Designing a helical minibinder against a PilZ domain

The site on this gammaproteobacterial PilZ domain mixes nonpolar side chains on strands with loops that carry arginines, glycines and exposed backbone. A binder has to cover the greasy parts closely without stranding polar groups away from water. Here the binder is a 63-residue, two-helix design that starts with no reliably modelled position on the target. All structures and binding effects below are computed, not measured.

Target sequence: MITQDDKRDFRRMQIEVPIRILVDGKEPEDGVCRDLSATGLAFASKHEFVIGQEVQISISAGGVLPPLEARVNVVRSDYERETGYYEMGGKIIEILQ

Starting binder: SKEALEKAQEEFEEAKEEIEEMLEEAEEGGGEDEENEQAKKILKATYHWLERFFVVNILKALQ

Predicted complex (target, then binder):
């Protein structure tokens, strides 16, 4: 049985790829995925998404590879004054498709 | 560069082993819960995407 108590985190792979962040009924926001693991991601955007918010994230690999479409629950969000970005962490709750 | 390619391949293989170990533990747990089955689906889909992502990026680096 896979539980959060058994393993805290999967290995995170630094990928630095563009993403689109969608919230129902709104225009997509641009962002960047900093790293990705099997169950979570770190991402950044100029738009704030708050802890507990669910967003749909489209992770682009460029060109021929279809994007990874995921529903993500925001679990961390910190403002970085030096860059003007919100650095966020999300838990993947559903893969769309 | 060749060194960056080798490093990325090593990182991918390490992640693959970790994910395979987690999937094996989930199968040994009997697979009785829908929460466990949902977690396995997420792990497989994310891992499959990561595998293809690295292949694509390795091919681009060879160009």
């Amino acid at each position: 049985m896979i539980t959060q108590d058994d393993k805290r985190d999967f290995r995170r792979m630094q990928i630095e790829v563009p993403i689109r962040i969608l919230v129902d009924g709104k225009e997509p926001e641009d962002g960047v995925c900093r790293d990705l693991s099997a169950t979570g991601l770190a991402f950044a955007s100029k738009h704030e998404f708050v802890i507990g918010q669910e967003v749909q994230i489209s992770i682009s690999a460029g060109g021929v590879l279809p994007p990874l479409e995921a529903r993500v629950n925001v679990v961390r969000s910190d403002y970085e004054r030096e860059t003007g970005y919100y650095e966020m962490g999300g838990k993947i709750i559903e893969i769309l498709q | 560069s060749k060194e960056a390619l080798e490093k990325a391949q090593e990182e991918f293989e390490e992640a693959k082993e970790e994910i395979e170990e987690m999937l094996e533990e989930a199968e040994e747990g009997g697979g009785e819960d829908e929460e466990n089955e949902q977690a396995k689906k997420i792990l497989k889909a994310t891992y499959h995407w990561l595998e293809r992502f690295f292949v694509v990026n390795i091919l681009k680096a060879l160009q």

Each trial makes its swaps on the baseline, the best design so far.

Trial 1. The binder takes E to D at positions 14 and 18 and V to L at position 56. With no settled starting pose, the old residues have no contacts to assign. The swaps are predicted to be about neutral for binding, and the baseline stays. D14 only grazes target R11, D18 finds no steady partner, and L56 lies against target V64 and L65.

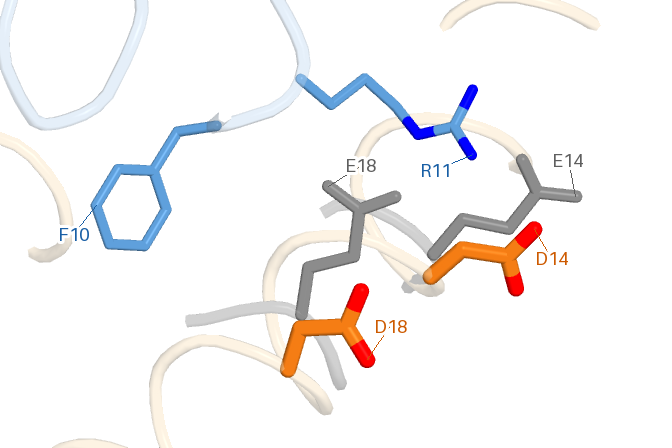
E to D at binder positions 14 and 18 near target F10 and R11, with old side chains gray, new ones orange and target residues blue. In every panel, a dashed line is a polar contact in that particular model; a bond that most other predictions lack is treated as absent in the text.

Trial 2. The swaps are F to M at position 12, A to Q at 15 and T to M at 46, again with no dependable earlier contacts. Predicted affinity stays roughly level, so none is kept. M12 makes no lasting contact, Q15 meets target M13, and M46 reaches target M13, L36 and S37. These contacts bring no clear gain.

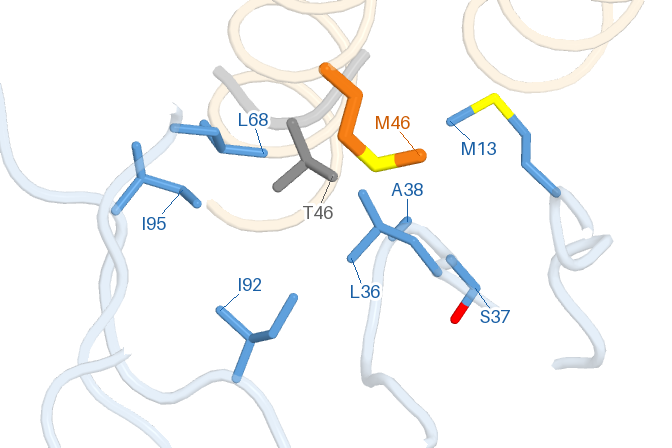
T to M at binder position 46, with target M13, L36, S37 and A38.

Trial 3. G to M at position 29 adds a side chain at the end of the first helix, where no contact is established. The modelled interaction is essentially unchanged, and the baseline stands. M29 only brushes target M1, probably too peripheral a touch to anchor the binder.

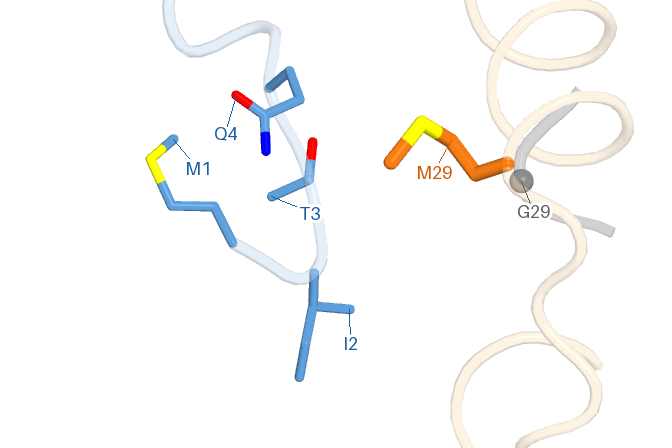
G to M at binder position 29, with target M1, I2, T3 and Q4.

Trial 4. The second helix takes T to V at position 46, W to F at 49 and R to N at 52, none of which has a defined partner beforehand. The set is predicted to be highly beneficial for binding and becomes the baseline. F49 sits among target I15, L36, I59, S60, A61 and L68, V46 rests on target L36 and A38, and N52 touches target L65. A phenyl ring plausibly suits this mostly nonpolar pocket, and valine replaces a hydroxyl with a methyl beside it. The trial cannot divide the credit among the swaps.

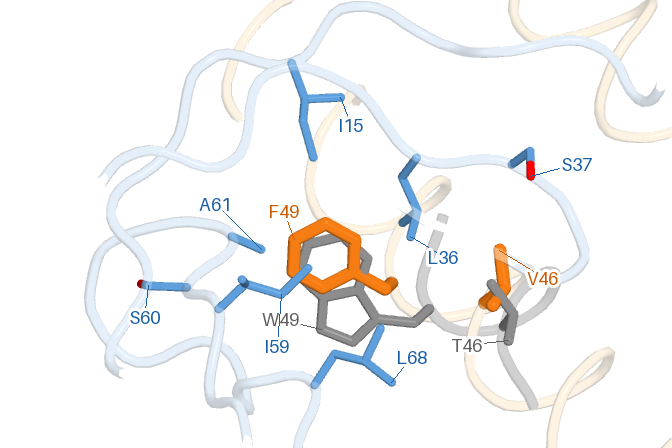
W to F at binder position 49 and T to V at 46, with target I15, L36, I59, A61 and L68.

Trial 5. The swaps are E to K at position 14 and F to M at 49. E14 forms a salt bridge with target R11, and F49 occupies the pocket around target L36 and I59. Predicted affinity falls sharply, and the variant is dropped. It has no reliable pose. Lysine would put like charges together, while methionine trades a rigid ring for a flexible chain. Either or both could be responsible.

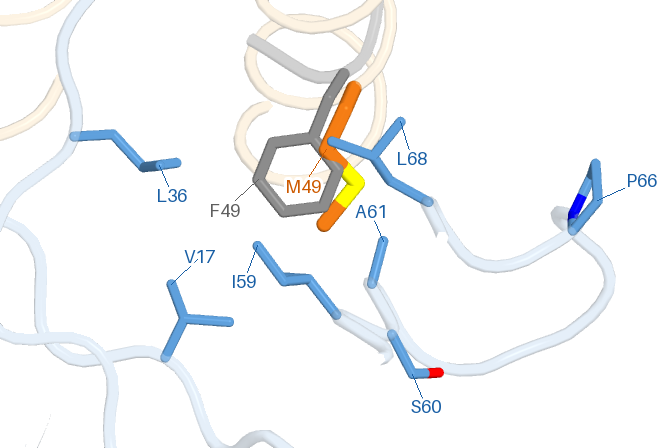
F to M at binder position 49, with target V17, L36, I59, A61 and L68.

Trial 6. A to M at position 39 lengthens a residue with no steady target contact. The modelled interaction holds at about the same strength, and the swap is not kept. M39 reaches target T39, but this extra contact seems to add little.

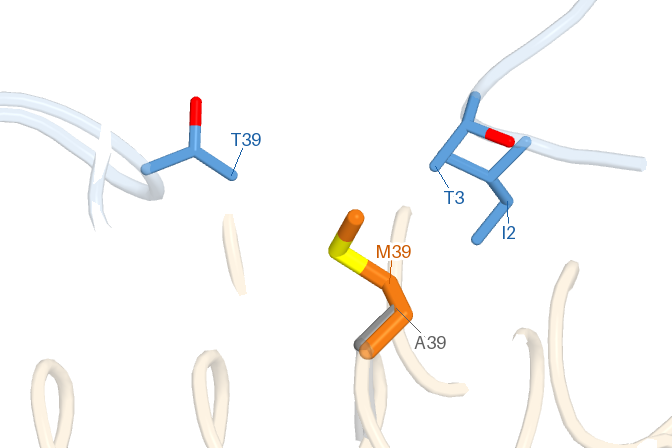
A to M at binder position 39, with target I2, T3 and T39.

Trial 7. The binder takes M to F at position 22 and Q to R at 38. M22 lies against target I2, F10 and A38, while binder Q38 touches target E94. The pair is predicted to be detrimental to binding and is discarded. F22 keeps target I2 and F10 but exchanges A38 for R8. Binder R38 only skims target I93 and makes no salt bridge with E94. Both larger side chains may fit less well, though neither is tested alone.

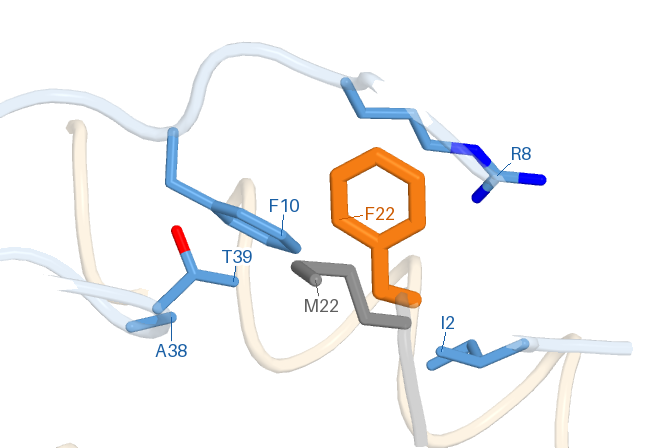
M to F at binder position 22, with target I2, R8, F10, A38 and T39.

Trial 8. The swaps are G to A at position 29, F to W at 49 and N to L at 52. G29 has no steady partner, F49 sits in the pocket, and N52 touches target L65. Computed affinity drops steeply, so the baseline stays. A29 remains out of contact, L52 meets target L65 and P66, and W49 keeps the pocket contacts while adding a hydrogen bond to the backbone of target I59. However, binder V46 and L50 lose target L36, and binder M22 loses target I2. The larger indole may lever neighbouring residues off the surface, although the other swaps could contribute.

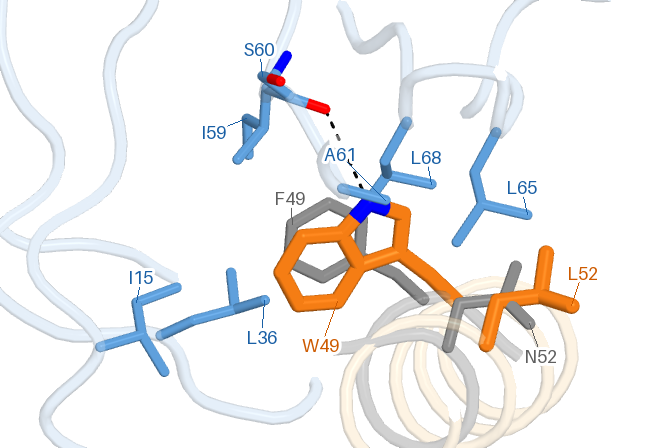
F to W at binder position 49 and N to L at 52, with target L36, I59, L65 and L68.

Trial 9. F to I at position 49 is the only swap, replacing the ring that contacts target I15, L36, I59, S60, A61 and L68. The predicted interaction is greatly weakened, and F49 stays. The variant cannot be placed on the target with confidence. Since isoleucine is also hydrophobic, the pocket appears to need the reach and flat shape of the phenyl ring.

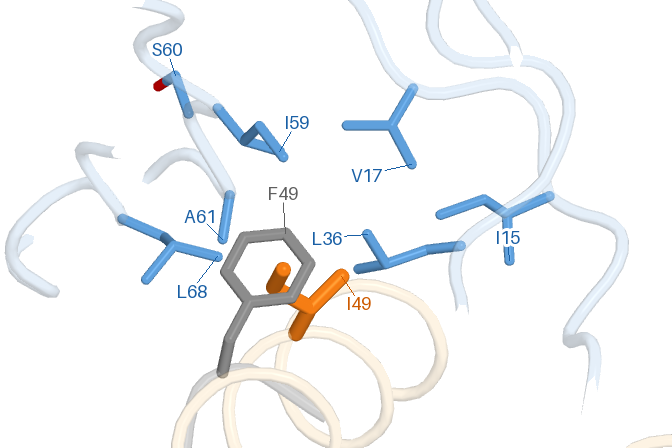
F to I at binder position 49, with target I15, L36, I59, A61 and L68.

Trial 10. The swaps are E to L at position 35, L to F at 43 and L to R at 50. E35 hydrogen-bonds to the backbone of target Q4, L43 rests on target A38, and L50 covers target M13 and L36. Together they are expected to be very detrimental to binding, and none is kept. No dependable pose remains. Possible causes are the lost hydrogen bond, crowding at position 43 and a charge forced onto nonpolar surface at 50.

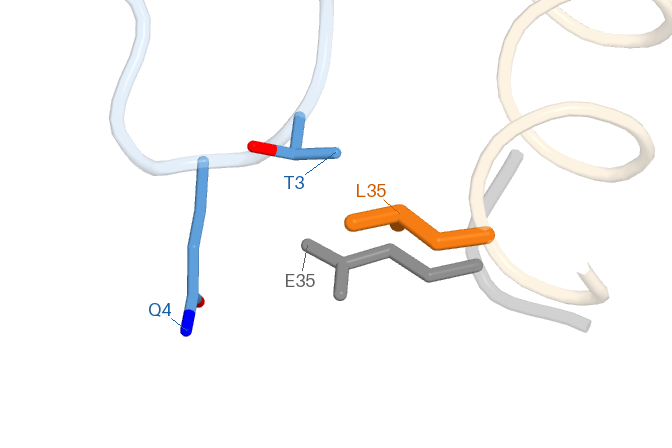
E to L at binder position 35, overlaid on the baseline pose, with target T3 and Q4.

Trial 11. The binder takes K to W at position 41, where lysine lightly touches target I95, and F to L at 49, in the pocket. Predicted affinity falls a long way, leaving the baseline in place. The model finds no settled arrangement. Leucine may underfill the pocket, in line with the isoleucine result, but the bulky W41 could also interfere.

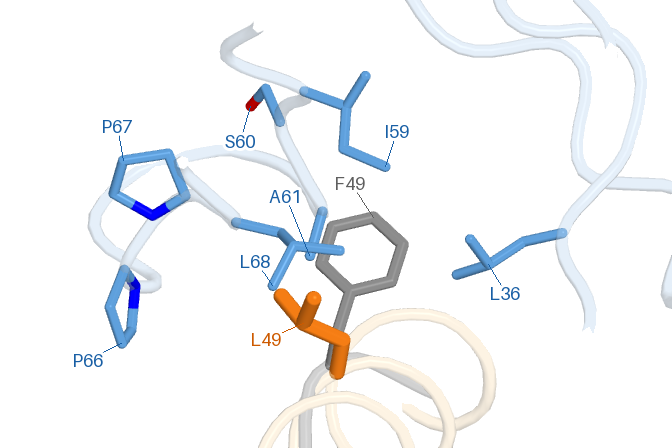
F to L at binder position 49, overlaid on the baseline pose, with target L36, I59, A61 and L68.

Trial 12. F to L at position 54 changes a ring with no lasting target contact. The modelled interaction is more or less preserved, and the baseline is retained. L54 makes no steady contact either, which probably explains why this position tolerates losing its ring.

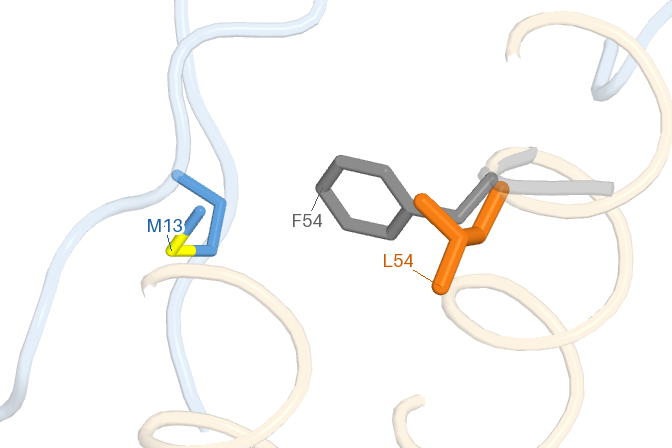
F to L at binder position 54, with target M13.

Trial 13. A to V at position 15 enlarges a first-helix residue that touches target R11 and M13. The swap is predicted to benefit binding and joins the baseline. V15 lies against target R11 and R12. Elsewhere, binder E11 gains a hydrogen bond to the backbone of target Q14, and binder F53 gains contact with target M13. Binder M22 loses target I2, and binder E25 loses a salt bridge with target R8. The extra methyl groups seem to reseat the helix along this loop, in a trade that pays overall.

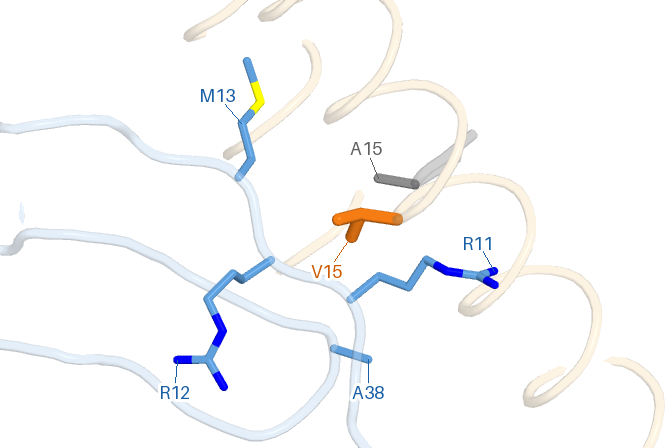
A to V at binder position 15, with target R11, R12, M13 and A38.

Trial 14. The swaps are A to M at position 8, which barely reaches target M13, and V to R at 56, which touches target L65. Predicted affinity rises, and both are carried forward. M8 now packs against target M13, while R56 spans target G62 and L65. Longer side chains probably extend the covered surface, and no salt bridge is seen for R56. Their separate contributions are unknown.

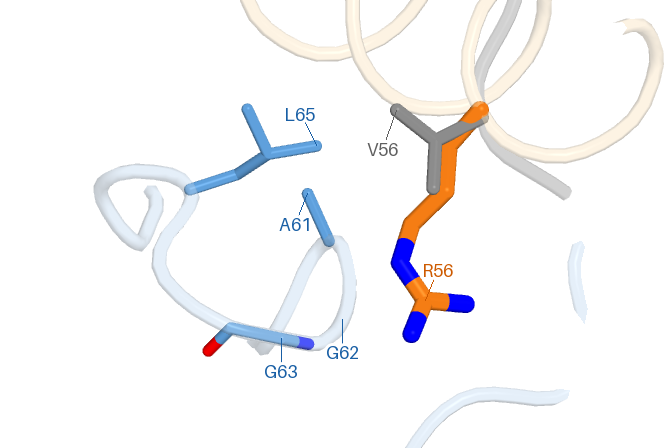
V to R at binder position 56, with target A61, G62, G63 and L65.

Trial 15. The swaps are V to A at position 15, F to I at 49 and F to K at 53. V15 touches target R11 and R12, F49 holds the pocket, and F53 covers target M13, I15 and V17. The computed interaction is severely weakened, so the baseline stands. No trustworthy pose emerges. I49 had this effect alone in trial 9, so the cost of lysine on the nonpolar patch cannot be read separately.

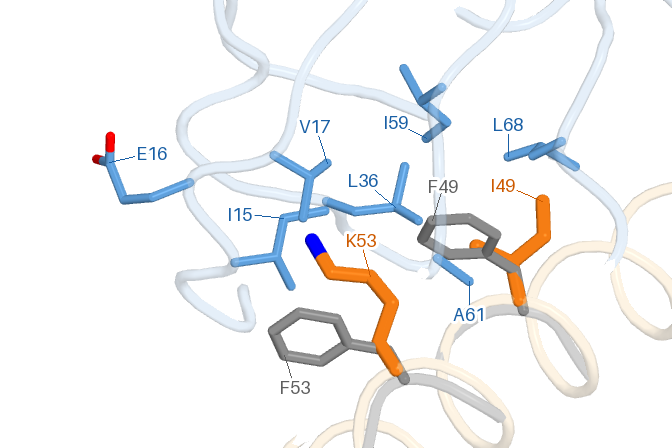
F to I at binder position 49 and F to K at 53, overlaid on the baseline pose, with target I15, V17, L36 and I59.

Trial 16. The binder takes F to A at position 49, L to E at 50 and F to M at 53. The old residues jointly cover the pocket and neighbouring target M13, I15 and V17. The set is predicted to harm binding heavily and is discarded. The variant has no well-defined placement, plausibly because it empties the pocket, removes another ring and puts a carboxylate beside target L36.

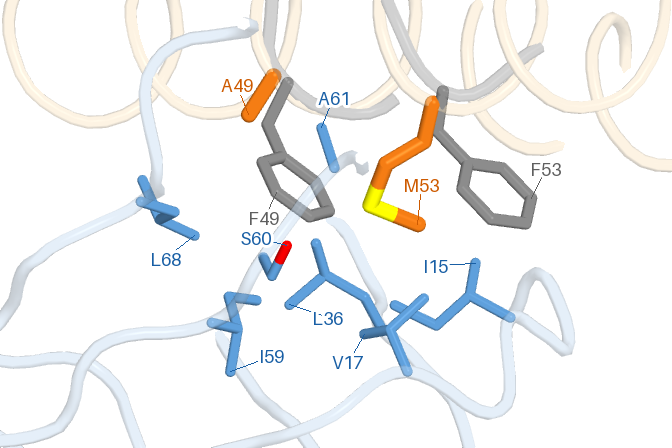
F to A at binder position 49 and F to M at 53, overlaid on the baseline pose, with target I15, V17, L36 and I59.

Trial 17. E to R at position 11 reverses the charge of a residue that touches target M13 and hydrogen-bonds to the backbone of target Q14. Predicted affinity falls, and E11 stays. The new arginine still touches target M13 but lacks that bond, and binder Q38 loses its hydrogen bond to the backbone of target I95. Arginine cannot replace a carboxylate as an acceptor, and its charge may suit this arginine-bearing loop poorly. The local change does not directly explain the more distant loss.

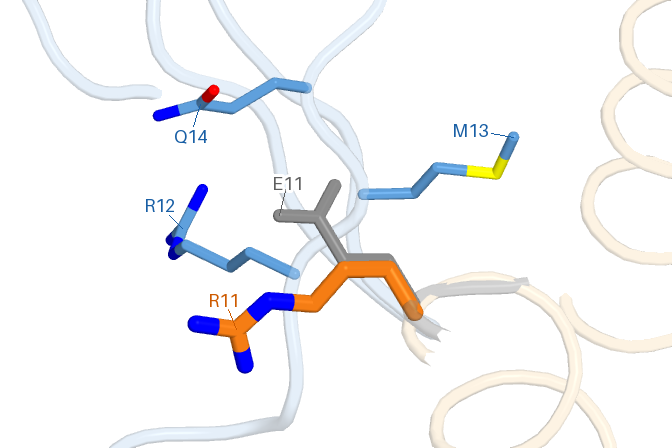
E to R at binder position 11, with target R12, M13 and Q14.

The best design overall comes from trial 14 and carries the swaps of trials 4, 13 and 14. It has a confidently modelled interface and is predicted to bind far better than the start.

Final binder: SKEALEKMQEEFEEVKEEIEEMLEEAEEGGGEDEENEQAKKILKAVYHFLENFFVRNILKALQ

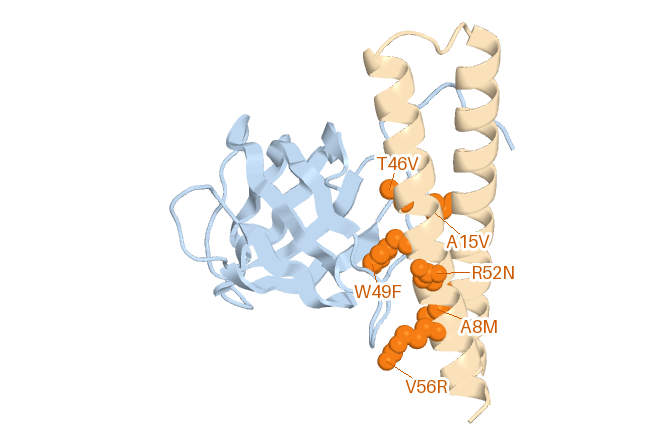
The whole final complex, with the target pale blue, the binder pale orange and side chains that differ from the start as orange spheres.

The predictions favor phenylalanine at binder position 49, in the pocket formed by target L36, I59, S60, A61 and L68. Around it, nonpolar binder V46, L50 and F53 cover target M13, I15, V17, L36 and A38, and binder I42 meets target I92, I93 and I95, though these residues are not tested singly.

Along the target loop from F10 to Q14, the models favor valine over alanine at binder position 15 and glutamate over arginine at 11. Binder E14 pairs with target R11, and binder E18 bonds to its backbone. At the edges, the long side chains of binder M8 and R56 help as a pair.

The predictions argue against replacing F49, since every such variant fares far worse, although only isoleucine is tried alone. They also caution against charges at binder positions 50 and 53 and against reversing the acids that face the arginine loop. The single swaps tried at binder positions 29, 39 and 54 make little predicted difference.